Reading the interface between a nanobody and a DUF1858 protein

The surface this nanobody covers is a patch of helices and connecting loops on a bacterial DUF1858 domain-containing protein, where methionines and isoleucines lie among lysines and small polar residues.

Target sequence: MKEISLKKSIYQLCTAYPELIELMKELGFVNITKPGMLQSMGKIMTIPKGCRTMKIPLEKVKEHLTSHGFKIID

Starting nanobody (VHH) sequence: EVQLVESGGGVVQPGGSLRLSCAASGFTFSSYVMAWYRQAAGIERELIASINFNGATYYVDSVKGRFTISRDNSENTMYLQMNSLRAEDTGLYYCARLDMRTWGPDYWGQGTLVTVSS

Structure prediction before any mutation:
Amino acid sequence: MKEISLKKSIYQLCTAYPELIELMKELGFVNITKPGMLQSMGKIMTIPKGCRTMKIPLEKVKEHLTSHGFKIID
Amino acid sequence: EVQLVESGGGVVQPGGSLRLSCAASGFTFSSYVMAWYRQAAGIERELIASINFNGATYYVDSVKGRFTISRDNSENTMYLQMNSLRAEDTGLYYCARLDMRTWGPDYWGQGTLVTVSS
């Protein structure tokens, strides 16, 4: 079971679990794979903040992550 | 309207230094992640450095240790100090504003040309 905290930056989460990069792209973070974007934008963004900014339902993101073996601990 | 104006480009010998400036207007500069991109002939613009609104920086490996990005929010200006320049640093240097919603550039300057040659 892979645990993630929604308080961590997207950069921290994807560094811990590189498979999250593609999951996040599928959820609407379409430029996360562009060179340097994870290291720049990902360090100032969390999943809840990104959901608000991109108008993606947070519960949709949570369901997608849990269906792929992640446990959200907060 | 958003405007980004680069300056400071020129011709310099290998090993030399240049300082680029990007003057910004038309938006709240301090609220945006800003970046320098470089375009060599025949290839796409590539991100070379970025600076977050909290001052944190990112550099691609090819410029790390030689280039320094900085910003002065009171002057709405971003800088790129380029030291130990090499021939492969030749290209058009663009200032870009990064958009939090798309994670990509939404505005560009016109570019300033840097030529490193003997």

All structures here are predicted, and every verdict on binding is computed from their interfaces rather than measured. Residues are numbered sequentially along each chain, not by an antibody scheme. Each round mutates the parent, the best binder so far.

Problem 1. Binder W103, in CDR3, lies against target I10, I32, M37, M41, G42, M45 and M54. What does W103V do?

Solution. It is disfavored by the calculation, so the parent stays. Valine reaches only target N31, I32 and M41, and binder R101 loses target T53. The small side chain probably cannot fill the hydrophobic space that tryptophan occupies.

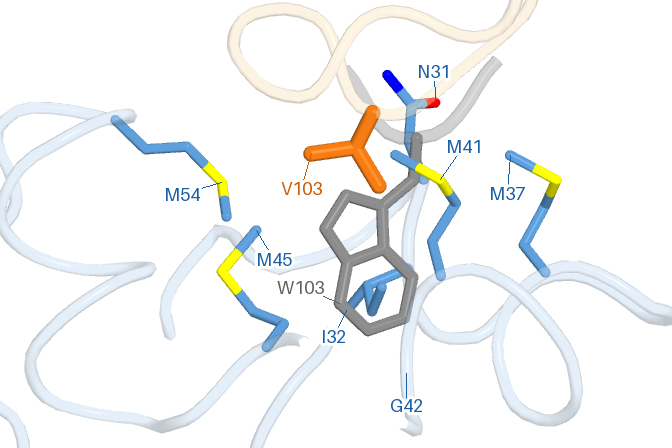
W103V is shown with the old side chain gray, the new one orange and target residues, including I32, M41 and M45, blue. Dashes in these pictures mark polar contacts in a single prediction; the description keeps to bonds found in a majority of the models.

Problem 2. Binder V33 in CDR1 touches target M41, and R101 in CDR3 touches target T53. How does V33I+R101K fare?

Solution. The pair is predicted to be harmless, and the parent is kept. I33 adds target I44 and K101 keeps its neighbor, but binder N52 and L98 lose target I44 and M41, respectively. These conservative swaps may simply trade contacts.

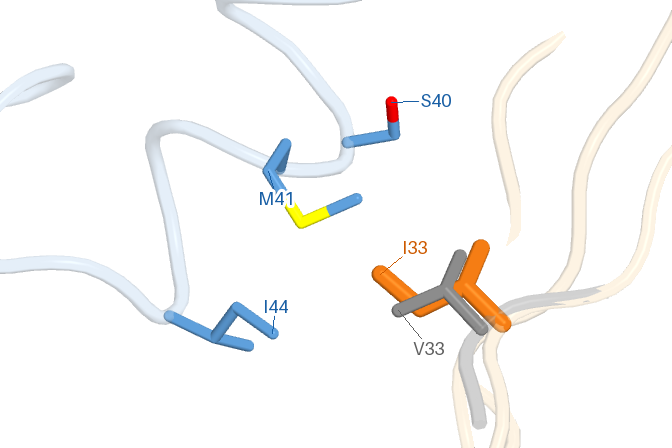
V33I is shown with target S40, M41 and I44.

Problem 3. In CDR3, M100 rests on target M41, I44 and M45, while T102 makes a backbone hydrogen bond to target N31. What follows from M100F+T102N?

Solution. The calculation disfavors it. Both positions keep their partners, but binder W103 loses target M54. A rigid ring at 100 might shift the loop, though either mutation could be responsible.

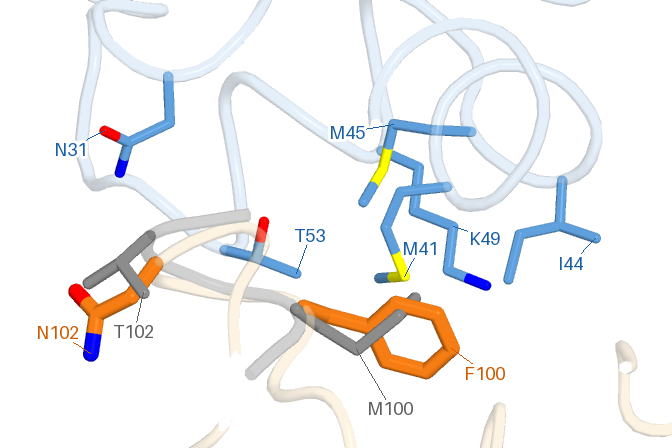
M100F+T102N appears with target residues including N31, M41, I44 and M45.

Problem 4. Binder V33 contacts target M41, and F53 in CDR2 contacts target I44. What is the effect of V33Q+F53W?

Solution. It is predicted to be very harmful. Both contacts persist, while binder W103 again loses target M54. The contacts alone do not explain so large a drop.

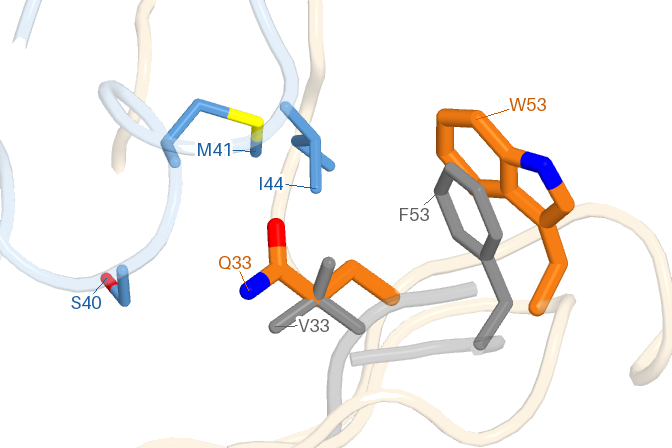
V33Q+F53W is drawn with target S40, M41 and I44.

Problem 5. Y58, in CDR2, sits against target G36 and Q39. How does Y58Q compare with the parent?

Solution. This mutation is predicted to be harmful. Glutamine keeps target Q39 but loses G36. A flat ring probably covers the exposed backbone at glycine better than a narrow, flexible side chain does.

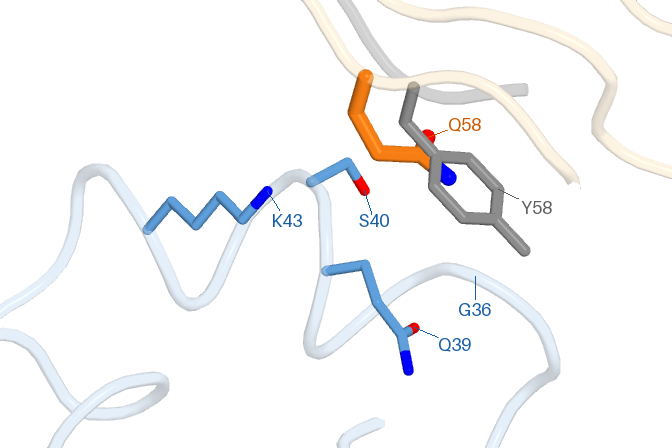
Y58Q is shown beside target G36, Q39, S40 and K43.

Problem 6. With binder Y58 on target G36 and Q39, and binder R101 on target T53, what does Y58V+R101Y do?

Solution. It is strongly disfavored by the calculation. No reliable binding arrangement emerges, so new contacts cannot be read. Losing the ring at 58 is a plausible cause, but R101Y may contribute.

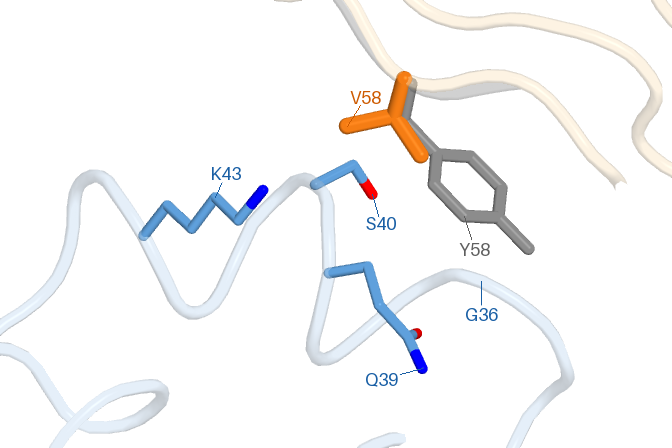
Y58V is laid onto the parent's pose, near target G36, Q39, S40 and K43.

Problem 7. Binder T102 has a backbone hydrogen bond to target N31, and binder W103 nestles among the target's methionines and isoleucines. What about T102L+W103Y?

Solution. The pair is predicted to be very harmful, and the nanobody's placement becomes uncertain. Tyrosine, though aromatic, is smaller and more polar than tryptophan and may suit this site poorly. Its effect cannot be separated from that of T102L.

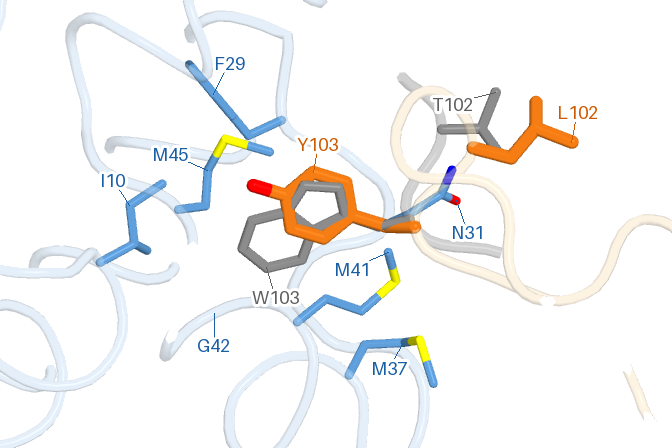
T102L+W103Y appears among target residues including I10, N31, M37 and M41.

Problem 8. S50 in CDR2 grazes target S40, and L98 in CDR3 leans on target M41. How does S50I+L98D turn out?

Solution. The calculation disfavors it. I50 gains contact with target G36 and S40, but D98 only skims target M37 and M41, and binder N52 loses target I44. Placing a charge beside methionines may cost more than the added packing repays.

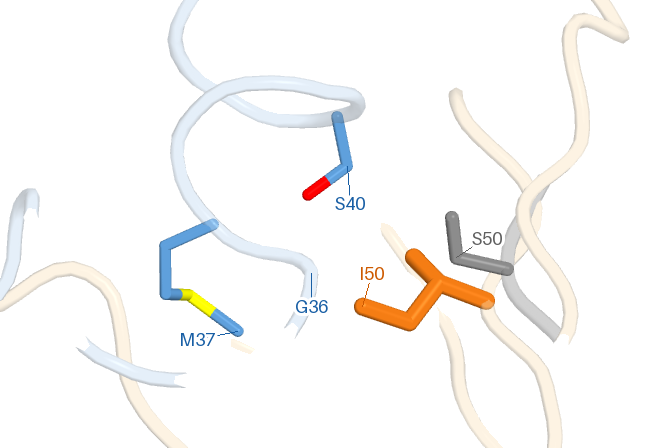
S50I is drawn with target G36, M37 and S40.

Problem 9. Binder F53 touches target I44, and binder M100 touches target M41, I44 and M45. What comes of F53P+M100E?

Solution. It is favored by the calculation and becomes the parent. P53 has no consistent target contact, while E100 still lies along target M41 and M45 and forms a salt bridge with target K49. Binder N52 gains a hydrogen bond to the backbone of target S40, and binder L98 reaches target M37. Glutamate may pair its charge while its carbon stem preserves packing, and proline may reposition CDR2, but neither is tested alone.

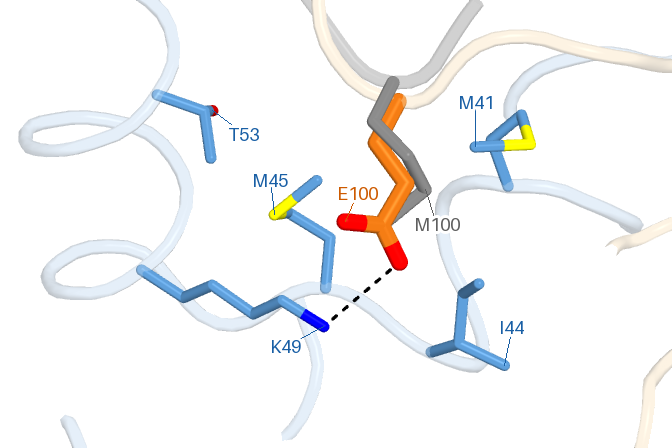
M100E is shown with target M41, I44, M45, K49 and T53.

Problem 10. Binder T102 meets target N31 through a backbone hydrogen bond. What does T102R do?

Solution. It is predicted to be helpful and is carried forward. The backbone bond remains, binder W103 gains target F29, and a contact between binder V33 and target I44 drops out. Arginine gains no partner itself, so it may act indirectly through the loop's shape.

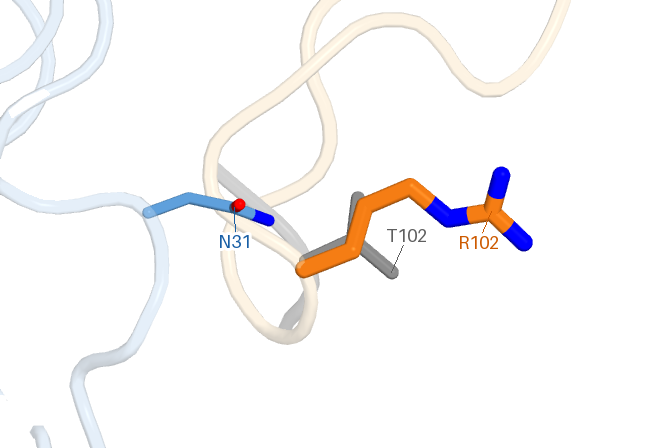
T102R appears beside target N31.

Problem 11. Binder Y58 covers target G36 and Q39, and binder W103 fills the hydrophobic site, now including target F29. How does Y58N+W103I fare?

Solution. The calculation strongly disfavors it and yields no dependable pose. Removing both large rings probably strips away too much packing.

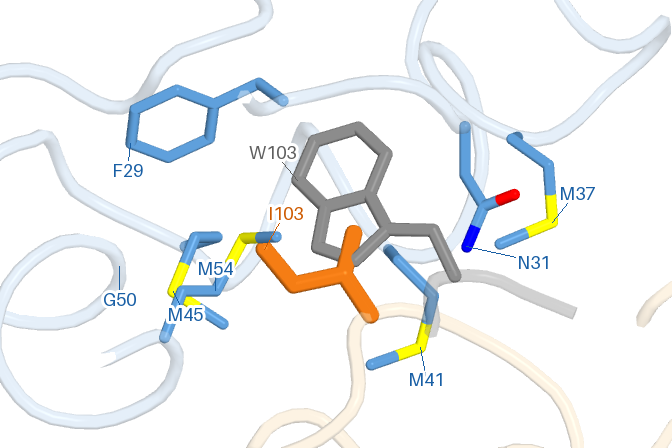
W103I is drawn among target residues including F29, M37, M41 and M45.

Problem 12. In CDR3, D99 brushes target M41 and G104 brushes target M37. What is the result of D99S+G104E?

Solution. The pair is predicted to be helpful, giving a new parent. S99 stays at the fringe of target M41, while E104 makes a hydrogen bond to target N31 and a salt bridge with target K34. The gain could come from these bonds, from replacing a flexible glycine, or from removing a charge near methionine.

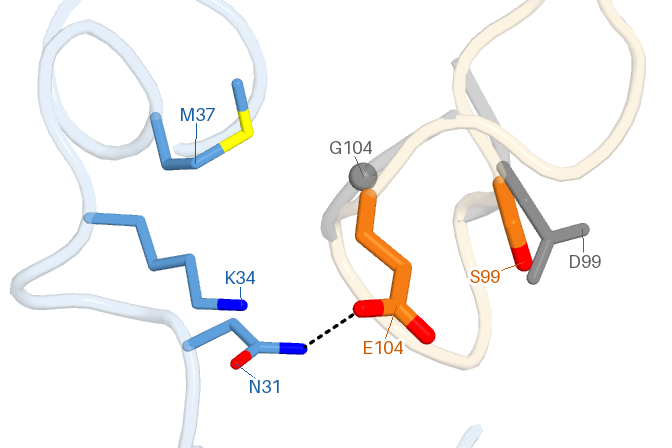
D99S+G104E is shown with target N31, K34 and M37.

Problem 13. Binder Y58 rests on target G36 and Q39, and binder S99 scarcely meets target M41. What happens with Y58N+S99F?

Solution. It is heavily disfavored by the calculation, with no trustworthy placement on the target. This fits the earlier losses of tyrosine, although bulk at 99 could add to the damage.

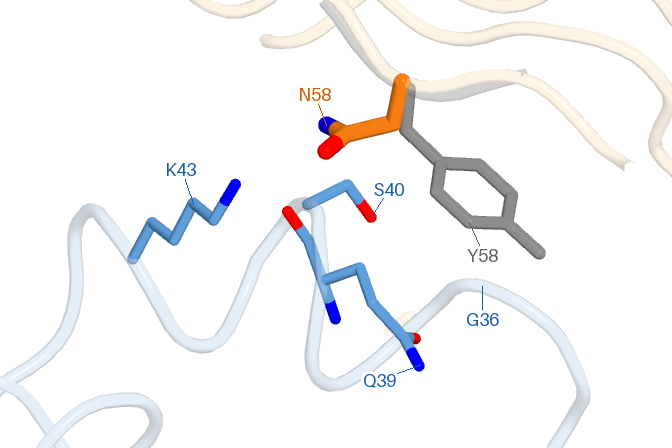
Y58N is overlaid on the parent's pose, with target G36, Q39, S40 and K43.

Problem 14. Binder L98 contacts target M37 and M41, and binder S99 lightly touches the latter. How does L98F+S99L compare?

Solution. These mutations are predicted to be harmful. Their own contacts are unchanged, but binder W103 loses target F29 and binder E104 loses its salt bridge with target K34. The larger side chains may distort CDR3.

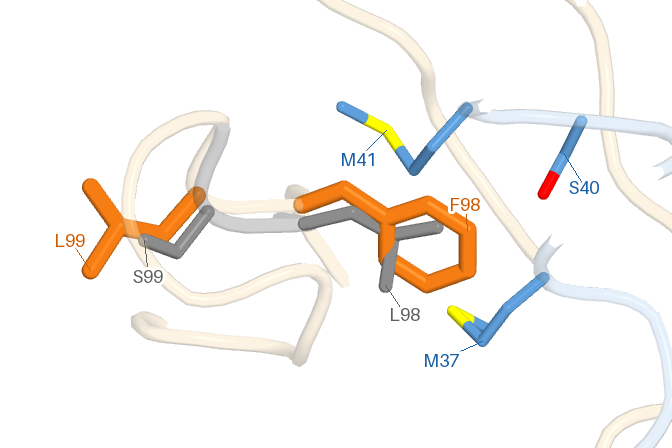
L98F+S99L appears with target M37, S40 and M41.

Problem 15. Binder Y58 lies over target G36 and Q39, and binder W103 occupies the methionine-lined site. What does Y58T+W103H do?

Solution. It is predicted to be very harmful, leaving the binding geometry unresolved. Histidine is probably too small and polar to replace tryptophan, and threonine lacks tyrosine's flat face, but their shares of the loss are unknown.

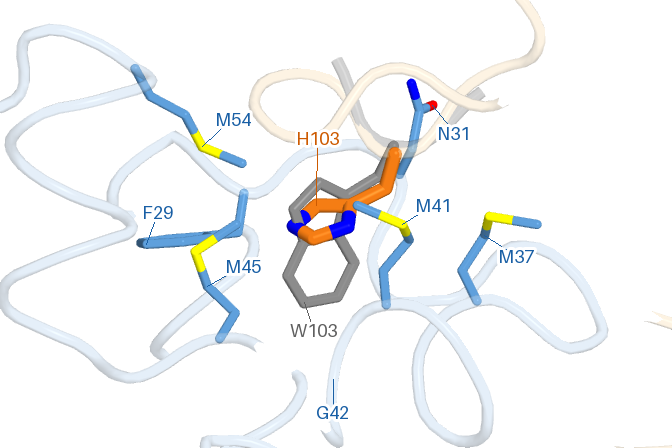
W103H is placed on the parent's pose, among target residues including F29, M37, M41 and M54.

Problem 16. Binder R101 now makes only glancing contact with target T53 and M54. What is the effect of R101M?

Solution. The mutation is predicted to be harmless, and the parent stays. Methionine touches the same residues just as lightly, suggesting that the charge here matters little.

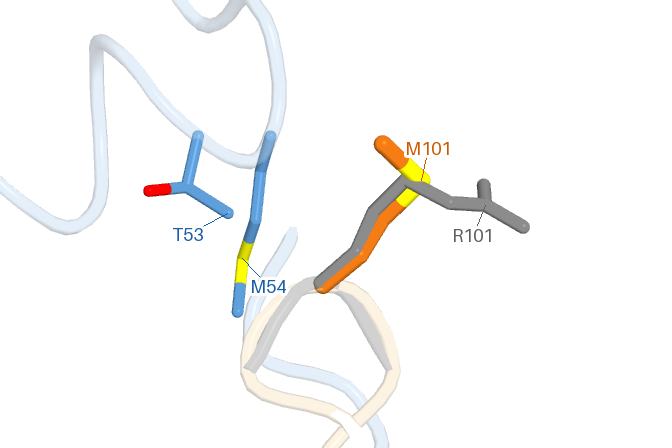
R101M is drawn with target T53 and M54.

Problem 17. Binder P53 grazes target I44, and binder S99 grazes target M41. How does P53F+S99D, which restores both starting residues, fare?

Solution. It is disfavored by the calculation. F53 regains its packing against target I44, but binder N52 loses its bond to target S40, and binder E100 loses target M41 and M45. At least one of P53 and S99 therefore seems useful, perhaps by positioning its neighbors.

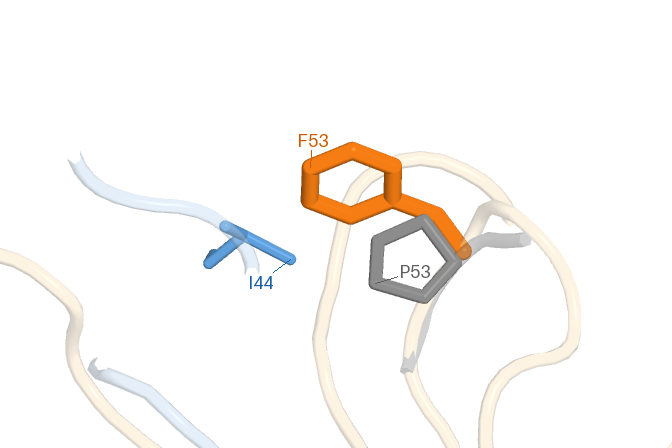
P53F is shown beside target I44.

Problem 18. Binder E104 has a hydrogen bond to target N31 and a salt bridge with target K34. What does E104S do?

Solution. It is predicted to be harmless, and the parent is retained. Serine loses both bonds and only brushes target N31 and M37. Those bonds apparently add little, perhaps because water competes for them, so the gain in round 12 may owe more to D99S or to replacing glycine.

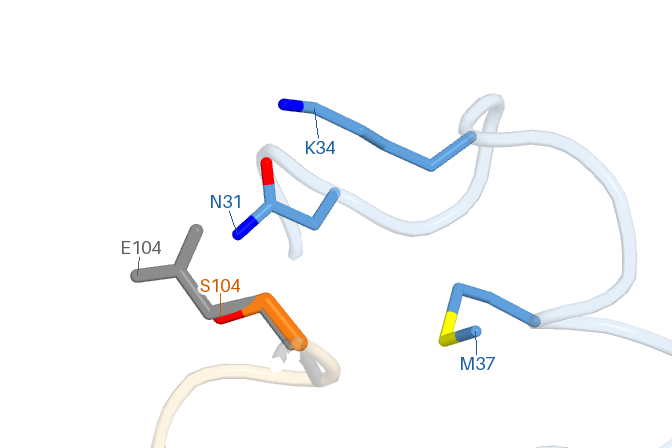
E104S appears with target N31, K34 and M37.

The best design overall comes from round 12 and carries F53P+D99S+M100E+T102R+G104E. The calculation strongly favors it over the start, and its interface is predicted with confidence.

Its sequence is: EVQLVESGGGVVQPGGSLRLSCAASGFTFSSYVMAWYRQAAGIERELIASINPNGATYYVDSVKGRFTISRDNSENTMYLQMNSLRAEDTGLYYCARLSERRWEPDYWGQGTLVTVSS

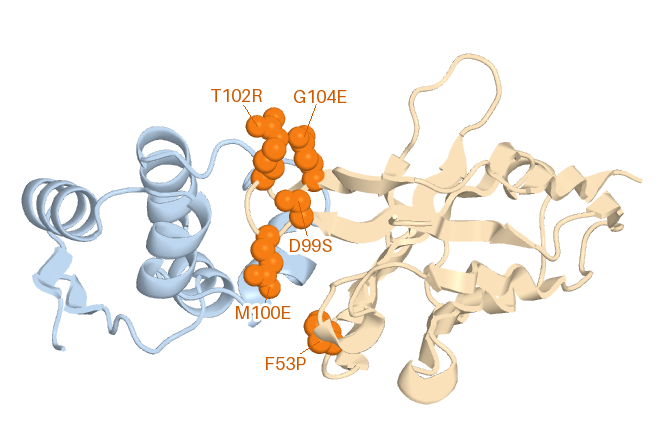
The whole final complex is shown with the target pale blue, the binder pale orange and side chains that differ from the start as orange spheres.

Against this target, the predictions favor a binder built on two aromatic residues: W103 in the hydrophobic site around target M37, M41 and M45, and Y58 over target G36 and Q39. Every variant with a smaller residue at either position is disfavored. Moderately sized hydrophobic side chains at binder 33 and 98 complete the modelled cover of target M41.

Around that core, the predictions favor arginine at binder 102 and, as a pair, proline at 53 with a glutamate at 100 that reaches target K49. They also favor serine at binder 99 alongside glutamate or serine at 104, while 101 tolerates lysine or methionine. Combinations that add bulk at binder 98 to 100, put a charge at 98 or place a polar residue at 33 are best avoided, although none of those mutations is tested alone.